Student: How can a small protein grip a surface where greasy side chains sit among charges of both signs and exposed loop backbone? That is the problem at this site on a hydrogenase maturation protease.

The target sequence is: MKKPEDLLELMADTRKKILFAGIGNVLRCDDGAGVYIVNHLMESPHISKILVEVSLENYVSRINKAKPDLLVLVDCIDFGREPGYVGLLLPEDTFESTVNTHHLTLRRITEFFDMPVFILGIQPSCLKVGEEMTAEVVKSADKMVRMLNRAIQKSSSQNNMPFRTENKTTNTYAYDNS

The starting minibinder, 66 residues long, is: MTEEEAVPNGVKMILEMNREQLERESRAVEAHVERMEREGPSSGAAAAFLRELRIMRKVLRRLLRQ

Tutor: It has to cover the nonpolar groups while finding partners for the polar ones it takes out of water. Here, binder helix 1 lies against target Leu104, helix 2 runs from the target's His102 loop to its Glu57, and helix 3 covers target Val60, Arg108 and Phe112. Every structure and binding effect we discuss is computed, not measured.

Student: True or false: the change V29T would cost the binder some of its binding.

Tutor: True, binding is predicted to fall. Binder Val29, in helix 2, only grazes target Leu104 and Thr105. Threonine is similar in size but trades a methyl for a hydroxyl, and the variant has no reliable docked position. This spot may need to stay nonpolar.

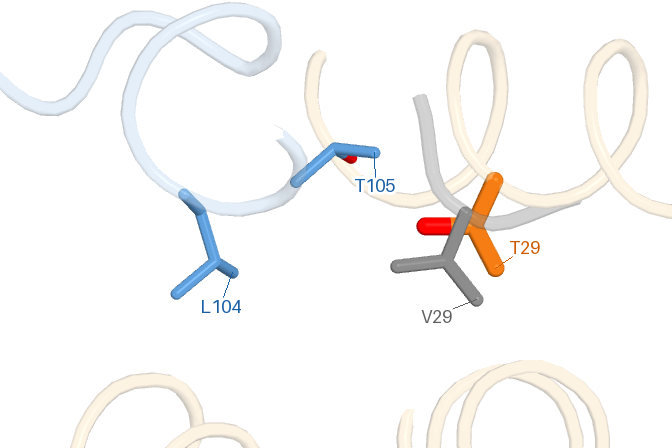
V29T near target Leu104 and Thr105, with the old side chain gray, the new one orange and target residues blue. Here and below, any dashes link polar atoms that lie close in one sampled model; the discussion ignores those that don't recur across predictions.

Student: Hypothetically, would Q21Y make binding worse or better?

Tutor: Far worse, by prediction. Binder Gln21, in helix 2, has no lasting target contact at this stage, and the tyrosine variant cannot be placed with confidence, so the contacts leave this loss unexplained.

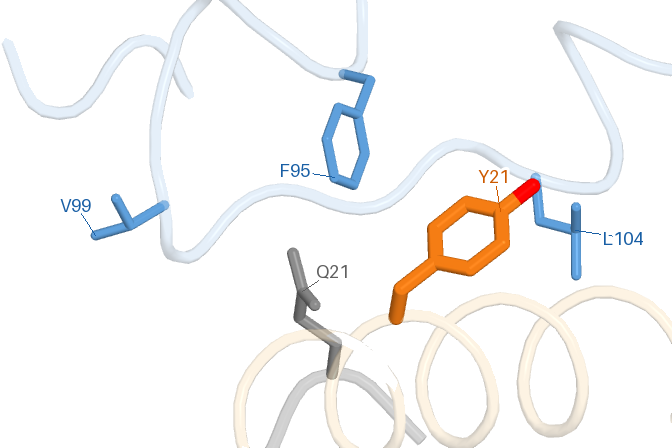
Q21Y laid onto the earlier design's pose, with target Phe95, Val99 and Leu104.

Student: Up, down, or flat: binding after M56L?

Tutor: Up, in the predictions, so this becomes the running best. Binder Met56, in helix 3, rests against target Leu104 and Arg108, whereas leucine keeps only the Leu104 contact. Being shorter and less flexible, it may give up less freedom when it settles against that hydrophobic partner.

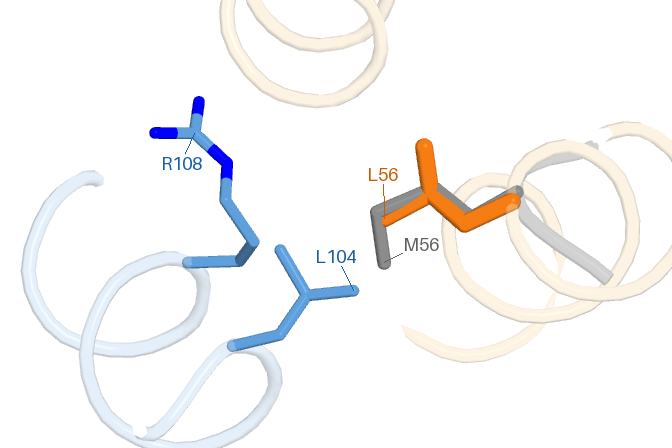
M56L beside target Leu104 and Arg108.

Student: True or false: F49H would weaken the new running best.

Tutor: True, and the predicted loss is large. Binder Phe49, in helix 3, nestles among target Glu57, Arg108, Ile109 and Phe112. With histidine, no dependable complex emerges. Its smaller, polar ring probably suits neither the hydrophobic residues nor the carbon stems of the charged ones.

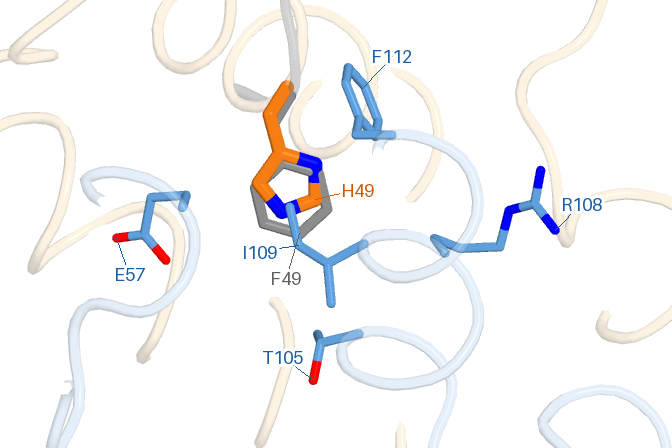
F49H among target Glu57, Thr105, Arg108, Ile109 and Phe112.

Student: Would A28R+L56I make the binder worse or better?

Tutor: Much worse, as modelled. Binder Ala28, in helix 2, has no regular partner, while Leu56 touches target Leu104. The variant's placement is uncertain. Arginine adds bulk and charge, and isoleucine branches closer to the backbone than leucine, but their effects cannot be separated here.

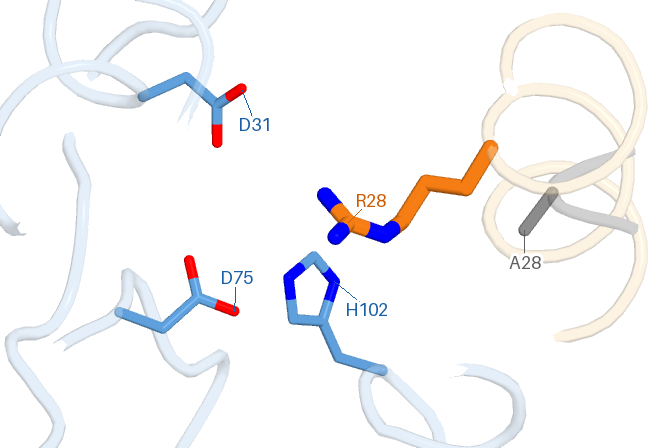
A28R with target Asp31, Asp75 and His102.

Student: Is binding up, down, or flat after R35E?

Tutor: Predicted binding is sharply down. Binder Arg35, in helix 2, hydrogen-bonds to target Ser55 and the backbone of Val54, and forms a salt bridge with Glu57. The variant finds no convincing pose. Glutamate cannot donate those hydrogen bonds or pair with another acid, which likely undoes the network.

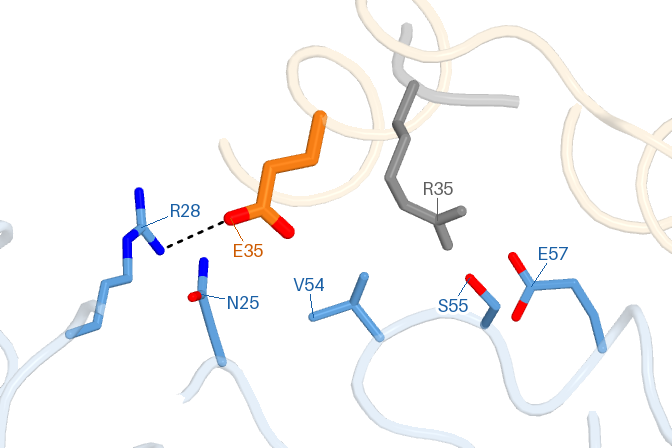
R35E with target Asn25, Arg28, Val54, Ser55 and Glu57.

Student: True or false: R24E would cost some binding.

Tutor: True, computed binding drops. In the running best, Arg24 of helix 2 leans on target Thr101, but glutamate holds no steady contact. Binder Met17 also loses its packing against target Leu104, as does binder Glu52 against target Arg108, suggesting that the charge reversal disturbs the wider fit.

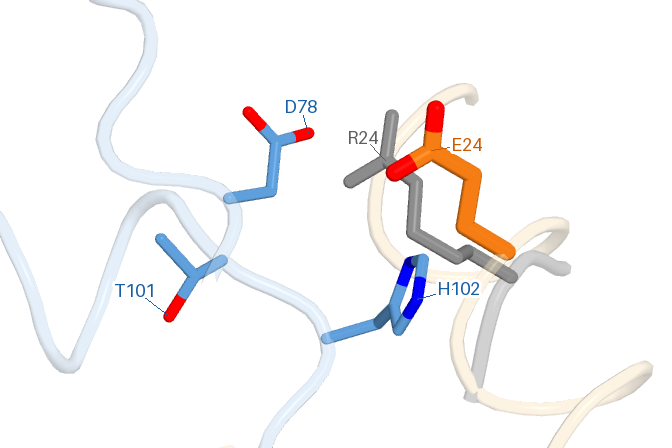
R24E near target Asp78, Thr101 and His102.

Student: Suppose the change is L56P. Worse or better?

Tutor: Far worse, the predictions say. Binder Leu56 meets target Leu104, and with proline there is no trustworthy bound arrangement. Proline lacks the backbone NH that a helix uses for hydrogen bonding, so it probably distorts helix 3 as well as removing the leucine.

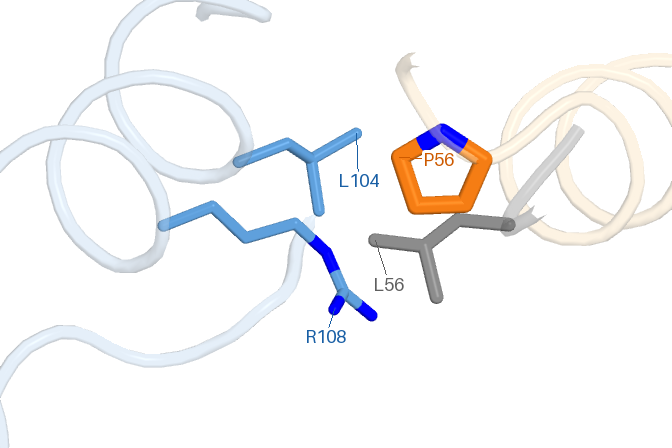
L56P beside target Leu104 and Arg108.

Student: Up, down, or flat with Q21N?

Tutor: Well down, by prediction. Both glutamine and the shorter asparagine merely brush target Asn100, yet binder Leu56 loses its contact with target Leu104. The binder may sit differently, though the local contacts do not explain so large an effect.

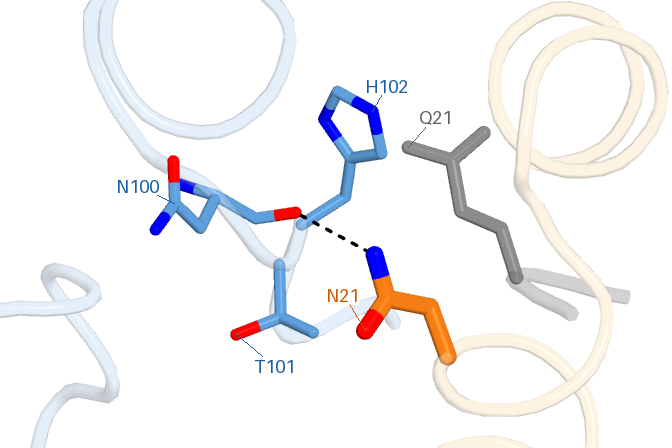
Q21N near target Asn100, Thr101 and His102.

Student: True or false: F49Y would give up some binding.

Tutor: True, a great deal of predicted binding is lost. Tyrosine adds just a hydroxyl to the binder ring lodged against target Ile109 and Phe112, but the variant cannot be docked reliably. Together with the histidine result, this suggests a snug site that disfavors polar atoms on the ring.

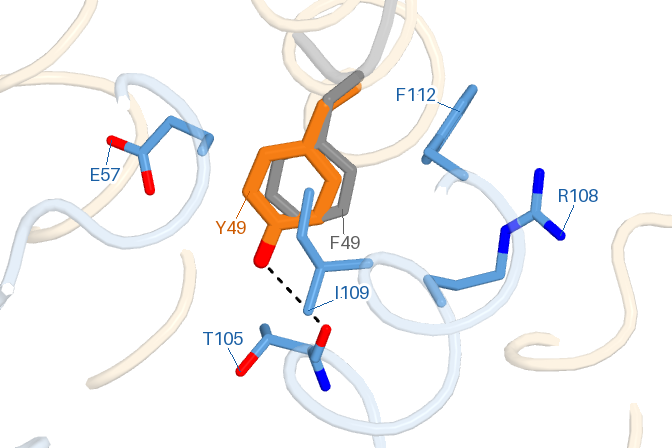
F49Y among target Glu57, Thr105, Arg108, Ile109 and Phe112.

Student: Hypothetically, is the binder worse or better with A6G+R35Y?

Tutor: It is expected to be far worse. Binder Ala6 lies in a loop without a steady target partner, whereas Arg35 engages target Val54, Ser55 and Glu57. How the variant would sit is unclear. Losing arginine's salt bridge is a plausible cause, as with R35E, but glycine's flexibility could contribute.

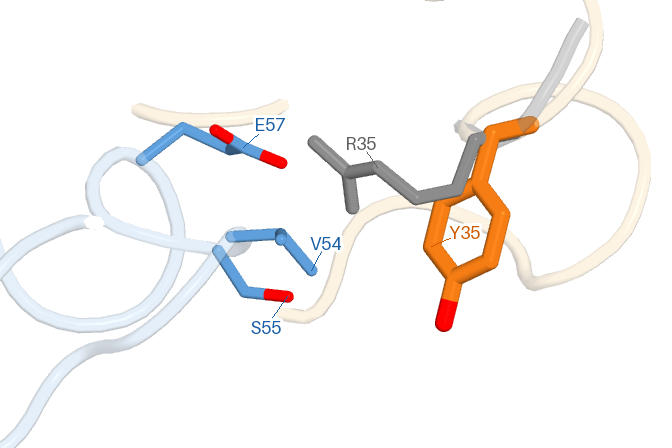
R35Y laid onto the earlier design's pose, with target Val54, Ser55 and Glu57.

Student: Binding after S43E: up, down, or flat?

Tutor: Up, as computed, and the change joins M56L in the running best. Binder Ser43, in a loop, skims target Glu57, while the glutamate has no lasting contact. Elsewhere, binder Met17 gains packing on target Phe95, and binder Glu39 replaces Ser42 in hydrogen-bonding to target Asn58, though it comes near the like charge of Glu57. The benefit seems indirect.

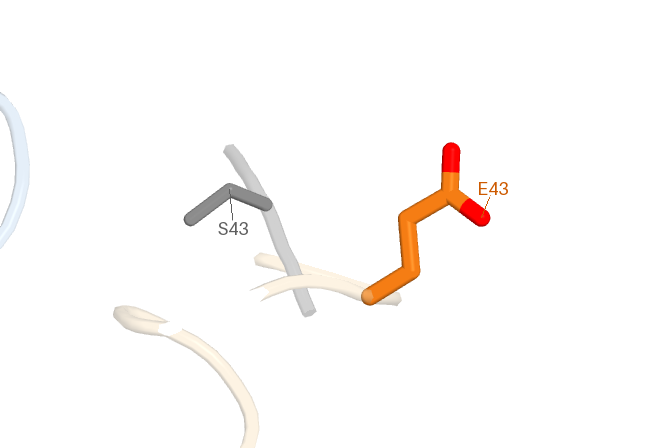
S43E with the old binder laid onto the new pose and no target residue close enough to draw.

Student: True or false: G10M+Q21E would cost this running best some binding.

Tutor: True, the modelled loss is large. In binder helix 1, Gly10 scarcely reaches target Leu104 and Arg108, and methionine now presses on Arg108. Binder Glu21 only grazes target Thr98. Meanwhile, binder Met13 and Met17 lose target Arg107 and Phe95 respectively. Added bulk may displace helix 1, but other replacements of Gln21 hurt alone, so either change could be responsible.

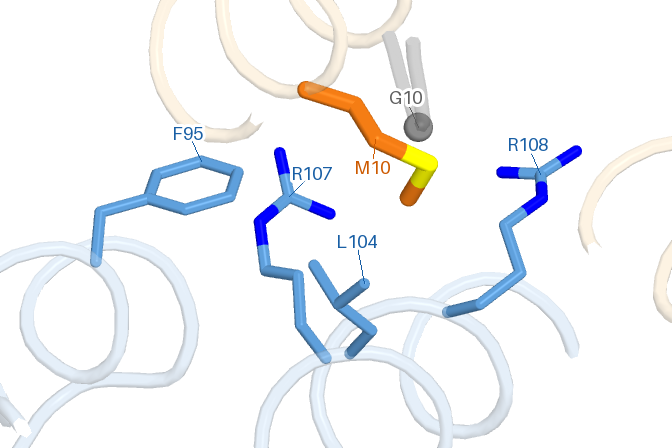
G10M with target Phe95, Leu104, Arg107 and Arg108.

Student: Would M13Q+A45N leave binding worse or better?

Tutor: Worse, by prediction. Binder Met13, in helix 1, spans target Phe95, Leu104 and Arg107, while the more polar glutamine keeps only Phe95. In helix 3, Asn45 touches target Val60 and Phe112 just as alanine does. Binder Met17 also parts from target Phe95, and Leu56 from target Leu104. Thinner hydrophobic coverage may be the reason, though neither change is isolated.

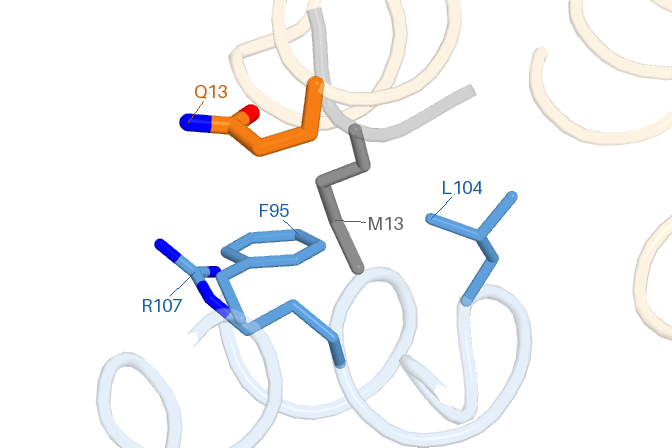
M13Q against target Phe95, Leu104 and Arg107.

Student: Up, down, or flat: binding after L56Y?

Tutor: Steeply down in the predictions. A large ring replaces the binder leucine that rests on target Leu104, and no clear binding mode remains. Since methionine is tolerated and leucine preferred, tyrosine may be too bulky and rigid here.

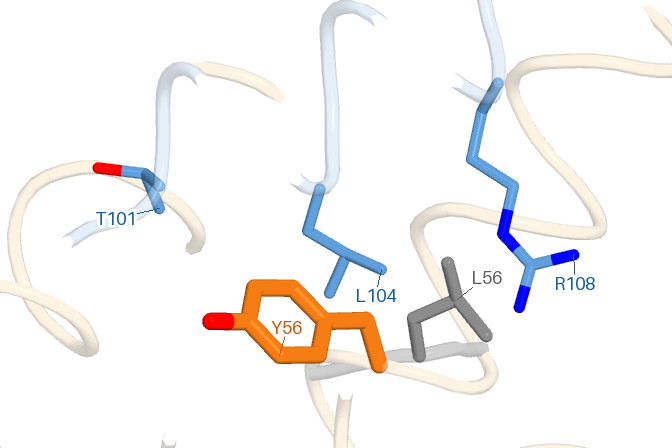
L56Y near target Thr101, Leu104 and Arg108.

Student: True or false: M36K would reduce binding.

Tutor: True, predicted binding falls a long way. Binder Met36, in helix 2, lies against target Glu57. Lysine keeps that contact, adds a salt bridge to it and hydrogen-bonds to target Asn58, while binder Glu39 no longer sits close to Glu57. These attractive contacts do not explain the result. Perhaps stripping water from lysine costs more than they repay.

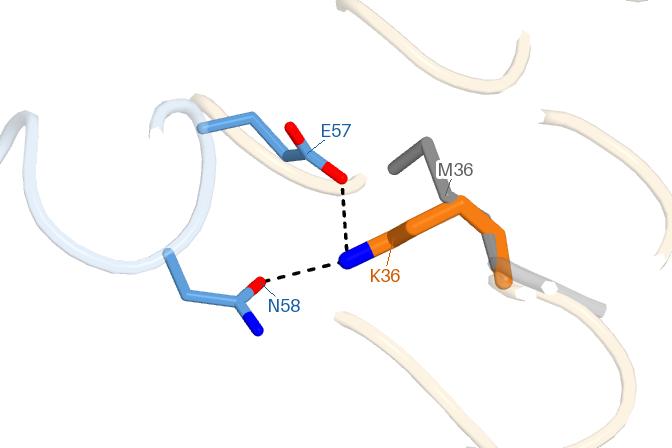
M36K beside target Glu57 and Asn58.

Student: Hypothetically, would N9K+E16A make the binder worse or better?

Tutor: Better, as modelled, and both helix 1 changes enter the running best. Binder Asn9 hardly reaches target Arg108, whereas lysine forms a salt bridge with target Glu111. Binder Ala16 keeps glutamate's contact with target Phe95 without putting a charge beside the ring. Binder Met17 moves from target Phe95 to His102, and Phe49 loses a contact with target Thr105. Either change, or both, could supply the gain.

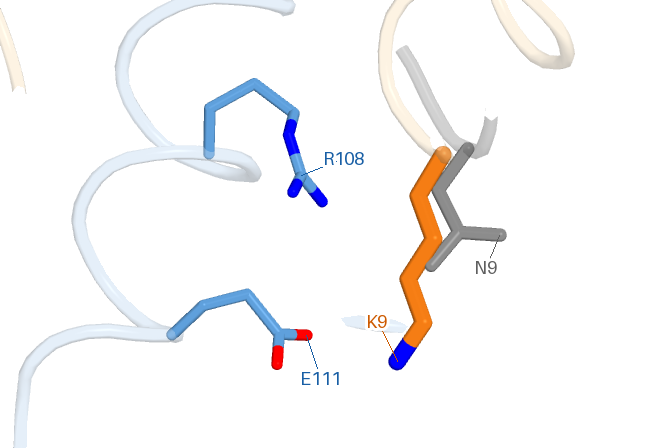
N9K with target Arg108 and Glu111.

Student: Is binding up, down, or flat after V7S?

Tutor: About flat, by prediction, so the running best keeps valine. Neither side chain at this binder loop position holds a target contact, which fits the lack of effect.

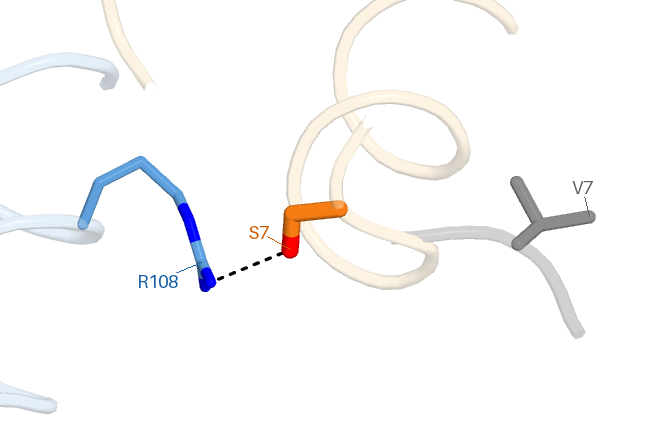
V7S with the old binder laid onto the new pose, showing target Arg108.

Student: Which design is best overall?

Tutor: The one carrying N9K+E16A+S43E+M56L. It is predicted to bind far better than the start, and its interface is modelled with confidence.

Its sequence is: MTEEEAVPKGVKMILAMNREQLERESRAVEAHVERMEREGPSEGAAAAFLRELRILRKVLRRLLRQ

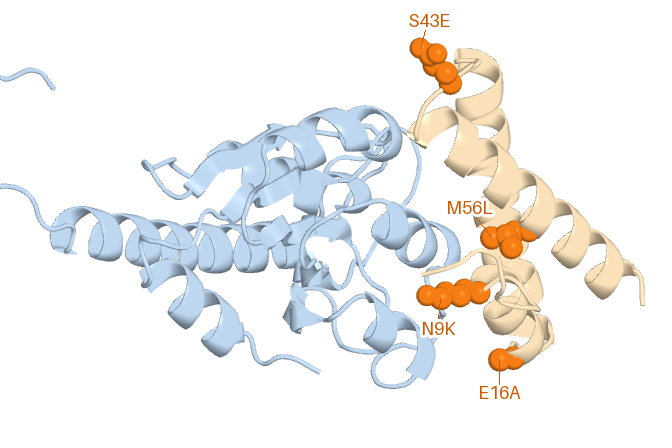
The whole final complex, with the target pale blue, the binder pale orange and side chains that differ from the start as orange spheres.

Student: What does this target want from a binder, then?

Tutor: The predictions favor well-fitted nonpolar side chains: binder Phe49 against target Ile109 and Phe112, and binder Met13, Ile14, Met17 and Leu56 around target Leu104.

They also favor keeping binder Arg35 for its network with target Val54, Ser55 and Glu57, with uncharged Met36 alongside, and retaining Gln21, Arg24 and Val29 despite their modest contacts. Binder Lys9, facing target Glu111, is favored together with Ala16, and Glu43 seems to help indirectly. The modelled interface also uses binder Glu25 on the backbone of target His102 through Leu104, His32 on target Glu57, and Glu52 on target Arg108, though no variant tests these.

The predictions argue against polar rings at binder position 49, proline or tyrosine at 56, charge reversal at 24 or 35, and lysine at 36, even though it makes a new salt bridge.